Editing a nanobody against a bacterial TfoX N-terminal domain-containing protein

Target, the TfoX N-terminal domain-containing protein: MAYDEGLAERIREILADVPDVTEKKMFGGLCLLVSGNMCCGIIDDILMARVGPEQYEECLKLPHAREMDFTGRPMKGMVNVDPEGIAEDEDLSAWIDRCMVFMKTLPRK

Starting nanobody, numbered sequentially rather than by an antibody scheme: QLQLVESGGGLVQAGGSMRLSCAASRNIINYVMGWHRQAPGKQRELVAKIAGDRTDYADSVKGRFTISRDNTKNTVYLQMNSLKVEDTAVYYCAAVGDLLEPEYWGQGTQVTVSS

A model of the two together, with the target as the first chain:
């Protein structure tokens, strides 16, 4: 019951120049917040990406992406990305960039 | 507000069994529910969690503990079998929603395993 520490480090490096990034451990996973807003997270080796309602339908069409079911039901704007979809650094960076597009629309918390 | 009340703790001999219950004040179907424990002098650790039909367990309790829930009774259970002295702790019921907010905790129930 853990999260992939290697994936966490890869995400931290991508977000290294982003101000106001914090982390929260919860229920065996890791949540990364940008200016107090949940941005993305990790459960096991799966990326939970908060891409927002505008990007959601198109993101679900991407390879290895599926509806997020953290609570056992889908949440609009949240996408699970399987390890195959983030194995390459370019793919992981693209997912984090989509999350940051949404983060920039949110007020600071 | 979601209120969580644990029950079922107490004293049990090593090798014994015990069932903890967590009664929720309202519907829990849309929450991740879990049990954490805190032994004296240690940090609180996740023991088991349940979301929809999926369950997950700490390595130290796999095969011995079972988490379950009854959504019609708004209740979560932790069945603890083959108890060890190392399982002695305060056990807390917890709940969290989709964005890991809001987070709710029960008051805790003491489990003491004697040799």
């Amino acid at each position: 019951m853990a999260y992939d520490e290697g994936l966490a480090e890869r995400i931290r490096e991508i977000l290294a120049d982003v101000p106001d990034v914090t982390e929260k451990k919860m229920f065996g996973g890791l949540c990364l917040l940008v200016s107090g807003n949940m941005c993305c997270g990790i459960i096991d080796d799966i990326l939970m990406a908060r891409v927002g309602p505008e990007q959601y339908e198109e993101c679900l069409k991407l390879p290895h992406a599926r509806e997020m079911d953290f609570t056992g039901r889908p949440m609009k704007g949240m996408v699970n990305v399987d390890p195959e979809g983030i194995a390459e650094d370019e793919d992981l960076s693209a997912w984090i960039d989509r999350c940051m597009v949404f983060m920039k629309t949110l007020p600071r918390k | 507000q979601l209120q969580l009340v644990e029950s079922g703790g107490g004293l049990v001999q090593a090798g014994g069994s015990m069932r903890l219950s967590c009664a929720a004040s309202r519907n829990i179907i849309n929450y991740v529910m879990g049990w954490h424990r805190q032994a004296p002098g240690k940090q609180r650790e996740l023991v088991a969690k349940i979301a929809g039909d999926r369950t997950d367990y700490a390595d130290s309790v796999k095969g011995r503990f079972t988490i379950s829930r009854d959504n019609t009774k708004n209740t979560v259970y932790l069945q603890m079998n083959s108890l060890k002295v190392e399982d002695t702790a305060v056990y807390y019921c917890a709940a969290v929603g989709d964005l890991l907010e809001p987070e709710y905790w029960g008051q805790g129930t003491q489990v003491t395993v004697s040799s």

All structures and binding effects described here are computed predictions, and none has been measured.

Mutant 1. How do A51M in CDR2 and E103N in CDR3 affect the starting nanobody, the first incumbent?

Result: The mutant comes out behind in the prediction and cannot be placed reliably on the target. Binder A51 only grazes target F70 and T71, and binder E103 grazes target M26. Such light contacts do not explain the setback.

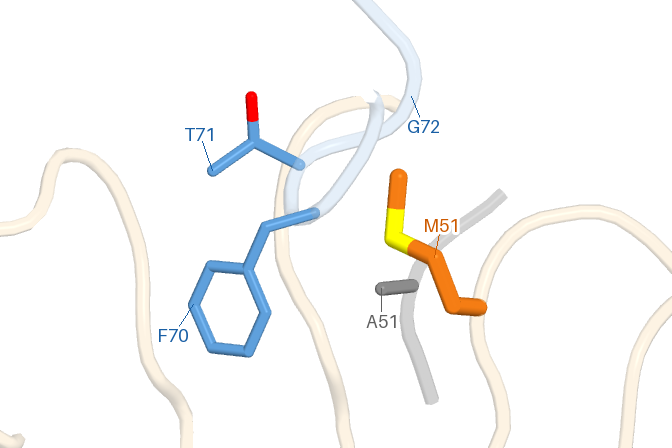
A51M with target F70, T71 and G72, showing the old side chain in gray, the new in orange and target residues in blue. Only one of the repeated predictions is pictured each time, with dashes for its possible hydrogen bonds; the description keeps to bonds found in a majority of the models.

Mutant 2. What follows from A58L in CDR2 with D98E in CDR3?

Result: Predicted binding is about the same, so the incumbent stays. Binder position 58 skims target M1 either way. The longer acid at 98 trades a hydrogen bond to target T71 for a salt bridge with target R73, while still resting against target M75.

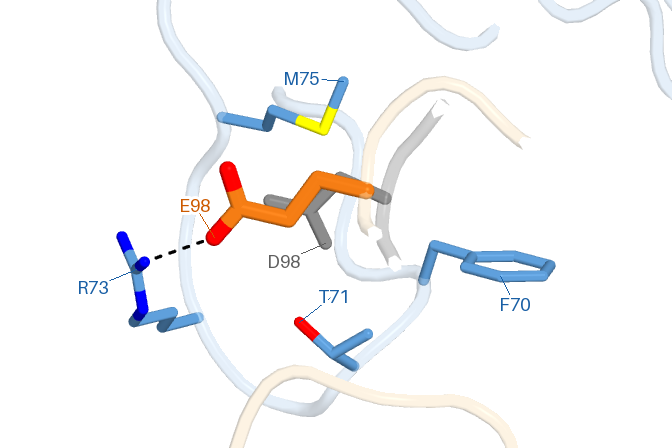
D98E with target F70, T71, R73 and M75.

Mutant 3. What happens when A51V and the CDR3 edit L99W enlarge two hydrophobic side chains?

Result: The predicted effect is neutral, and neither edit is kept. V51 packs against target F70 and T71, and W99 reaches target G77 and M78 as well as R50 and M75. Binder D98 loses its hydrogen bond to target T71, which may offset the added packing.

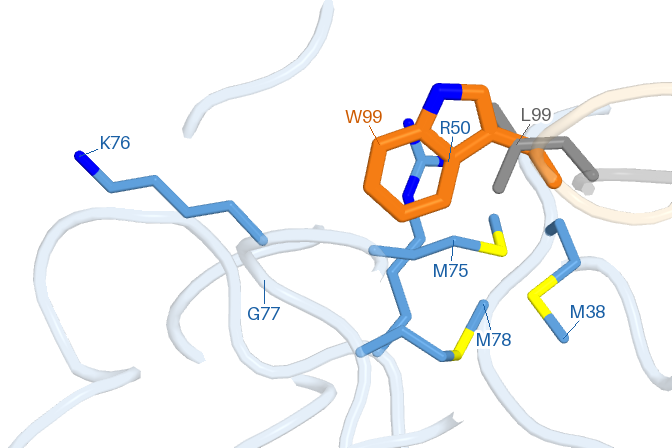
L99W with target M38, R50, M75, G77 and M78.

Mutant 4. What does D56P do in CDR2?

Result: It comes out level in the prediction and is set aside. Proline keeps the contact with target M1 and removes a negative charge near target D44. Any relief may be cancelled by losing binder R54's salt bridge to target D69 and binder D98's hydrogen bond to target T71.

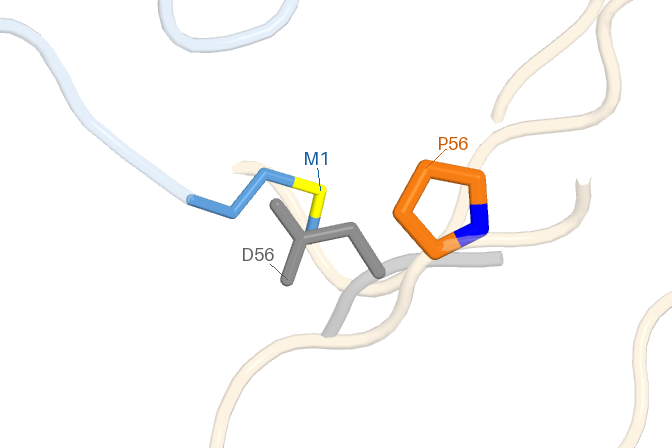
D56P beside target M1.

Mutant 5. How does G52E in CDR2 fare together with D98Y?

Result: This mutant is expected to be a weaker binder, and its placement is uncertain. Glutamate adds bulk where glycine brushes target T71 and G72, while tyrosine replaces the aspartate hydrogen-bonded to T71. Either could crowd this target loop.

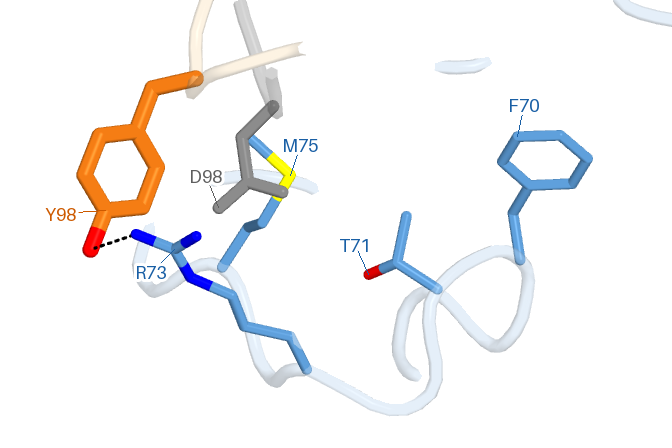
D98Y with target F70, T71, R73 and M75.

Mutant 6. What comes of combining D56L with A94R in CDR3?

Result: The pair is predicted to impair binding, and no dependable complex emerges. Binder A94 sits against target F27, where a long, charged arginine probably fits poorly. Mutant 4 tolerates losing the aspartate beside target M1, which points toward A94R without clearing leucine.

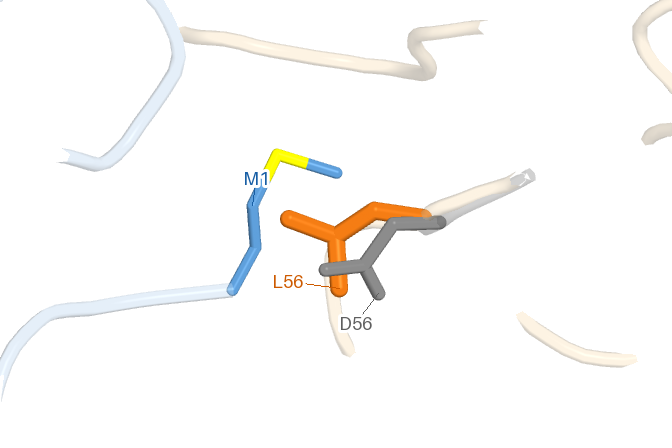
D56L beside target M1, with the mutant laid onto the earlier design's pose.

Mutant 7. What is the effect of R54F alone, in CDR2?

Result: The predicted effect is negative. Binder R54 forms a salt bridge with target D69 and hydrogen-bonds to its backbone. Phenylalanine can do neither, which plausibly explains why the mutant finds no well-defined position.

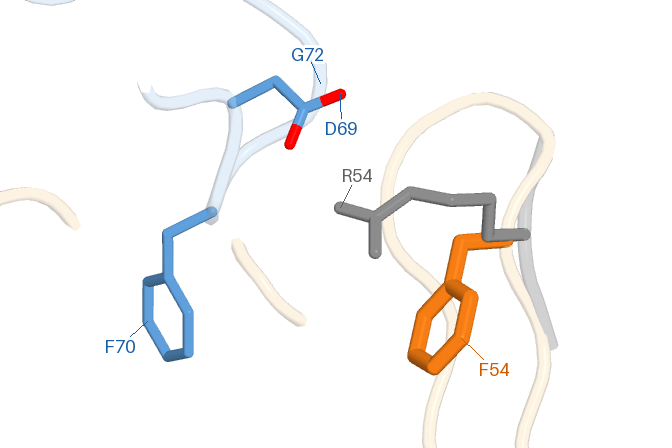
R54F with target D69, F70 and G72, superimposed on the earlier design's pose.

Mutant 8. How does N30H, in CDR1, compare with the incumbent?

Result: It is predicted to improve binding and becomes the new incumbent. Like asparagine, histidine hydrogen-bonds to target R73 and lies against it. The ring may suit arginine's flat guanidinium group better, but the contacts themselves reveal no difference.

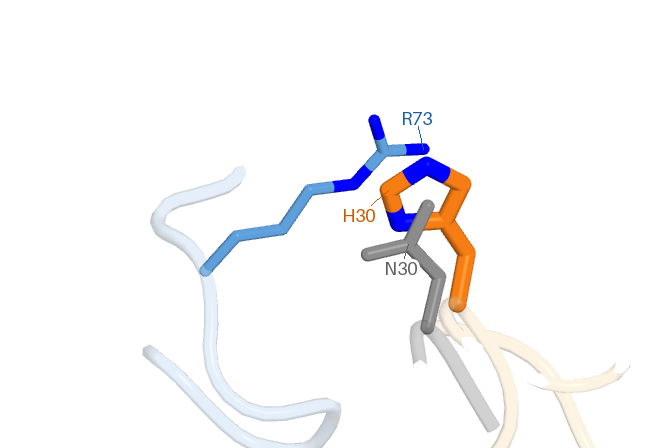
N30H beside target R73.

Mutant 9. With H30 in place, what do V32L in CDR1 and E103I do?

Result: The mutant is inferior by the score and has no trustworthy bound arrangement. Binder V32 nestles among target F27, F70 and T71, and binder E103 now leans on target M26. Both edits reshape packed side chains, so this comparison cannot assign the blame.

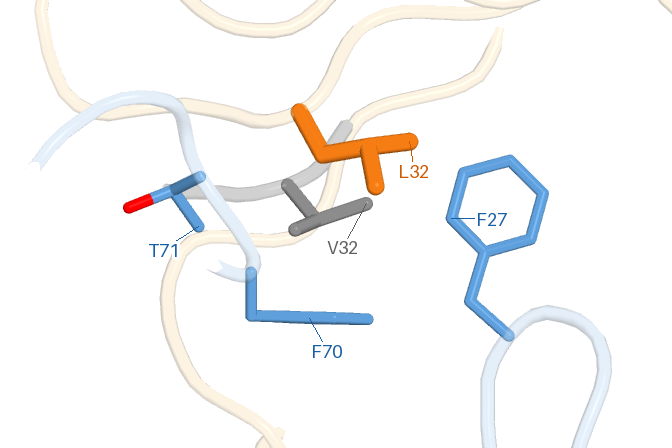
V32L with target F27, F70 and T71.

Mutant 10. What happens when R54K exchanges one positive side chain for another?

Result: Predicted binding hardly changes, and arginine stays. Lysine preserves the salt bridge with target D69 but gives up hydrogen bonds to the backbone of target D69 and F70. Set beside R54F, this suggests that the charge matters more than those bonds.

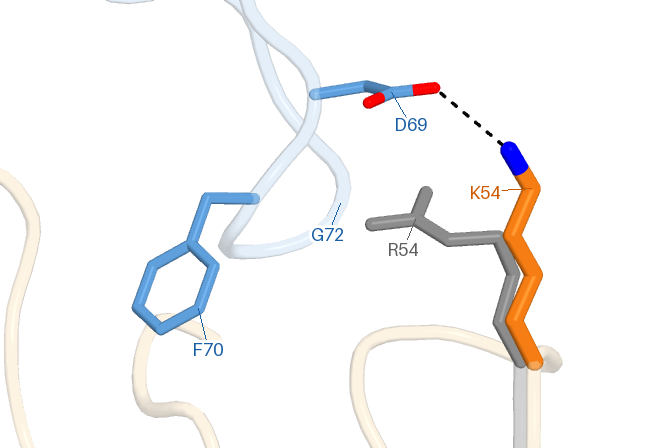
R54K with target D69, F70 and G72.

Mutant 11. What follows from the reversion H30N plus V96P in CDR3?

Result: The mutant falls far behind in the prediction, with its docking unresolved. H30N undoes the earlier gain at target R73. Binder V96 contacts target M26, F27 and F70, and proline, which restricts the backbone and lacks an amide hydrogen, may distort CDR3 at this hydrophobic patch.

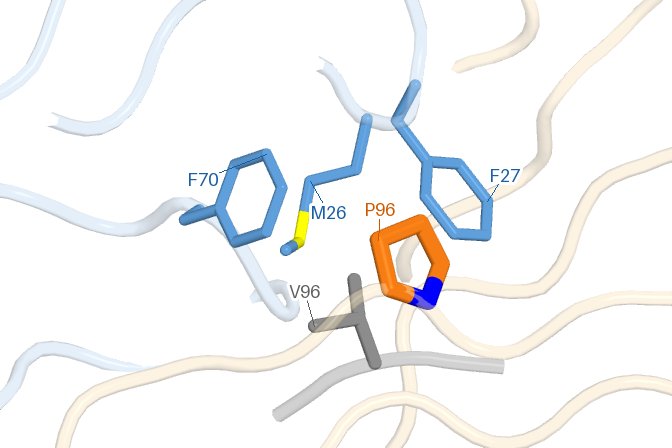
V96P with target M26, F27 and F70, overlaid on the earlier design's pose.

Mutant 12. How do V32M and D98W fare together?

Result: A much weaker binder is expected, and no reliable complex is modelled. Methionine lengthens a side chain already touching target F27, F70 and T71. Tryptophan puts a large ring system where aspartate meets target T71 and M75. Crowding is plausible, as with D98Y, though neither aromatic edit is tested alone.

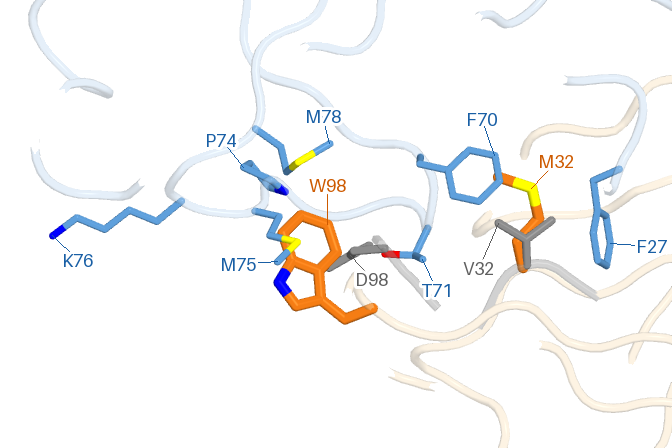
D98W and V32M with target F27, F70, T71, M75 and M78, laid onto the earlier design's pose.

Mutant 13. What does V32L do when paired with L99E?

Result: The pair comes out ahead in the prediction, and both edits join the incumbent. L32 keeps valine's contacts with target F27, F70 and T71. E99 gives up leucine's packing against target R50 and M75 and finds no lasting partner, while binder L100 gains target M38 and M75. Some contacts lapse, including binder V96's with target F70. Neither edit earns sole credit, but leucine can evidently fit at 32, which casts suspicion on E103I in mutant 9.

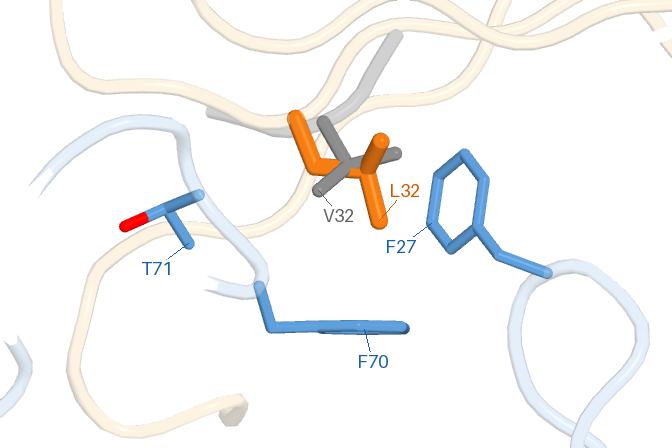
V32L among target F27, F70 and T71.

Mutant 14. What is the effect of the adjacent edits A51E and G52Y?

Result: The predicted effect is strongly negative, and the binding geometry is uncertain. Binder A51 now rests on target T71, with binder G52 just reaching target T71 and G72. Valine at 51 is tolerated in mutant 3, but a charge and a large ring may be too much so near the target loop.

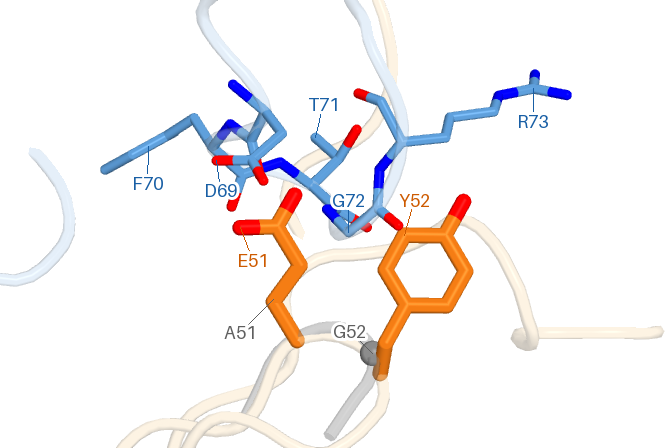
G52Y and A51E with target D69 through R73, superimposed on the earlier design's pose.

Mutant 15. What does K49M do in CDR2?

Result: The edit is predicted to impair binding. Lysine lies along target M1 and F27 and hydrogen-bonds to the F27 backbone. Methionine touches target M26 and F27 but cannot donate that bond. The nanobody shifts, binder H36 leaves target F27, and binder H30 moves its hydrogen bonding from target R73 to T71. The lysine's amino group therefore seems to help position the whole interface.

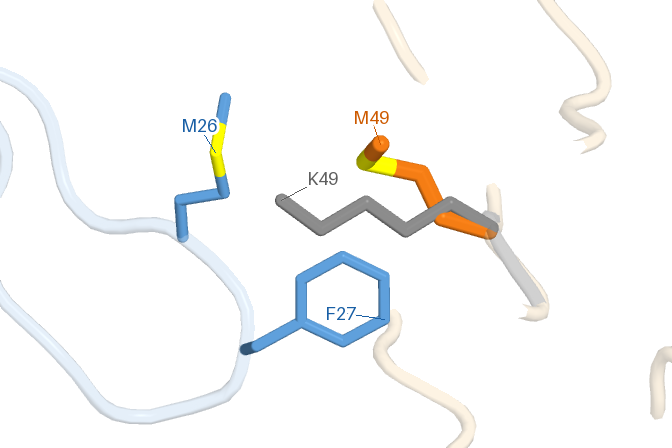
K49M with target M26 and F27, with the old binder laid onto the new pose.

Mutant 16. How does H30N fare alongside V96A?

Result: By the score, this mutant is inferior. N30 still touches target R73 but makes no hydrogen bond to it, and the shorter A96 reaches target F27 but not M26. Binder L32 and L100 also lose target T71 and M38, respectively. Thinner packing may contribute, although the reversion alone could account for the decline.

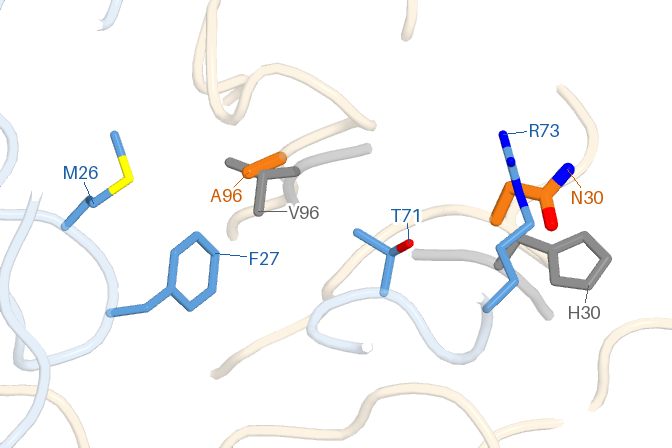
V96A and H30N with target M26, F27, T71 and R73.

Mutant 17. What comes of L32Y together with E103D?

Result: The mutant is expected to be a far weaker binder and cannot be positioned with confidence. Tyrosine may overfill the space that leucine occupies among target F27, F70 and T71. Aspartate also offers less carbon chain than glutamate to lay against target M26.

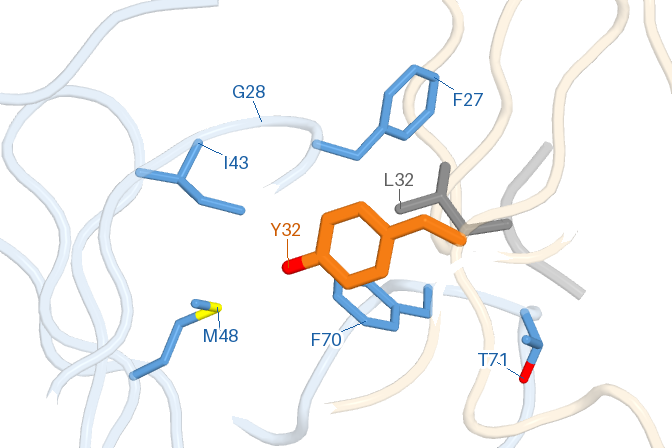
L32Y with target F27, G28, I43, M48, F70 and T71.

Mutant 18. What do L100I and E103M do in CDR3?

Result: The predicted effect is positive, and both edits are carried forward. I100 retains target M26, M38, F70 and M75 but lets go of M78. M103 keeps target M26 and adds F27, while binder V96 switches from target M26 to F70. A flexible, nonpolar methionine plausibly suits this patch better than a carboxylate or the branched isoleucine of mutant 9, though its contribution is not isolated.

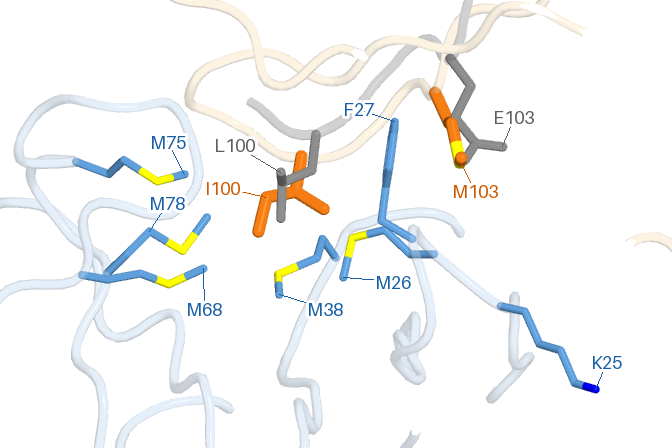
L100I and E103M with target M26, F27, M38, M75 and M78.

Mutant 19. How does P102I, also in CDR3, compare with the incumbent?

Result: It is superior by the score and is adopted. Neither side chain at 102 holds a lasting contact with the target, so the effect appears indirect. Neighboring binder E101 trades its salt bridge with target K24 for a hydrogen bond from its own backbone, and gains another to the backbone of target M38. Binder V96 returns from target F70 to M26, and binder D98 loses its hydrogen bond to target T71. Removing proline may let the loop settle more favorably.

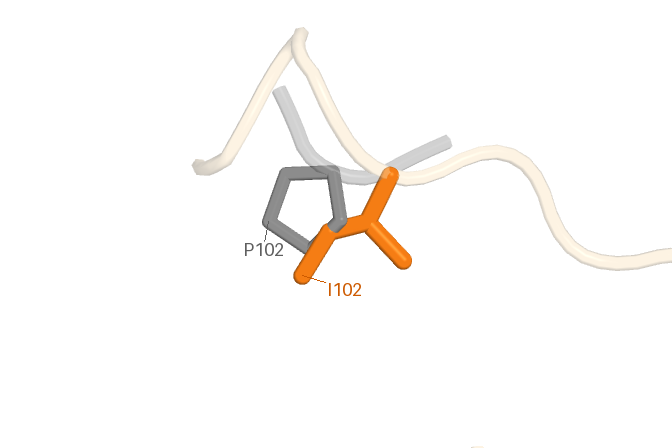
P102I, with no target residue close enough to be drawn.

The best design overall is mutant 19, which carries N30H, V32L, L99E, L100I, P102I and E103M. It comes out far ahead of the start in the prediction, and its interface is modelled with confidence.

Final nanobody: QLQLVESGGGLVQAGGSMRLSCAASRNIIHYLMGWHRQAPGKQRELVAKIAGDRTDYADSVKGRFTISRDNTKNTVYLQMNSLKVEDTAVYYCAAVGDEIEIMYWGQGTQVTVSS

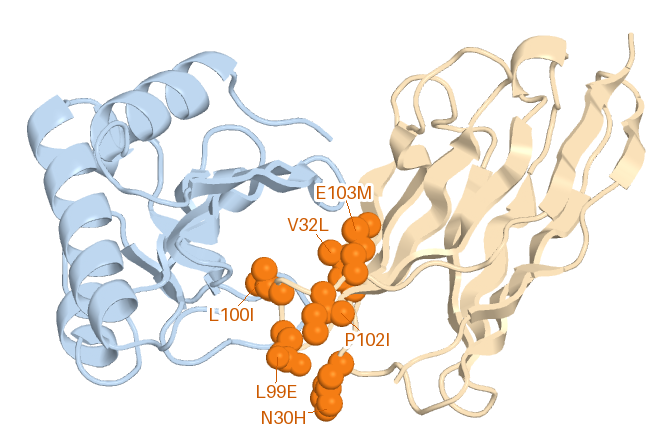
The whole final complex, with the target pale blue, the binder pale orange and side chains that differ from the start as orange spheres.

The predictions favor a binder that surrounds target F27 and covers the nearby methionines. Binder L32, H36, L46, K49, A94, V96 and M103 all meet target F27, while binder I100 spans target M26, M38 and M75. Moderate-sized nonpolar side chains suit positions 32, 96, 100 and 103, with a small one at 94.

Around that core, the predictions favor lysine at 49 for the target F27 backbone, a positive charge at 54 for target D69, and histidine at 30 and an acid at 98 for target R73. Binder E101, never itself edited, ends up forming salt bridges with target R50 and K109, and isoleucine is preferred to proline beside it at 102.

The clearest things to avoid are methionine at 49 and phenylalanine at 54, each of which removes a polar anchor. On the less certain evidence of paired edits, the predictions also disfavor aromatic rings at 32 or 98, bulky replacements for G52, arginine at 94, and proline or alanine at 96.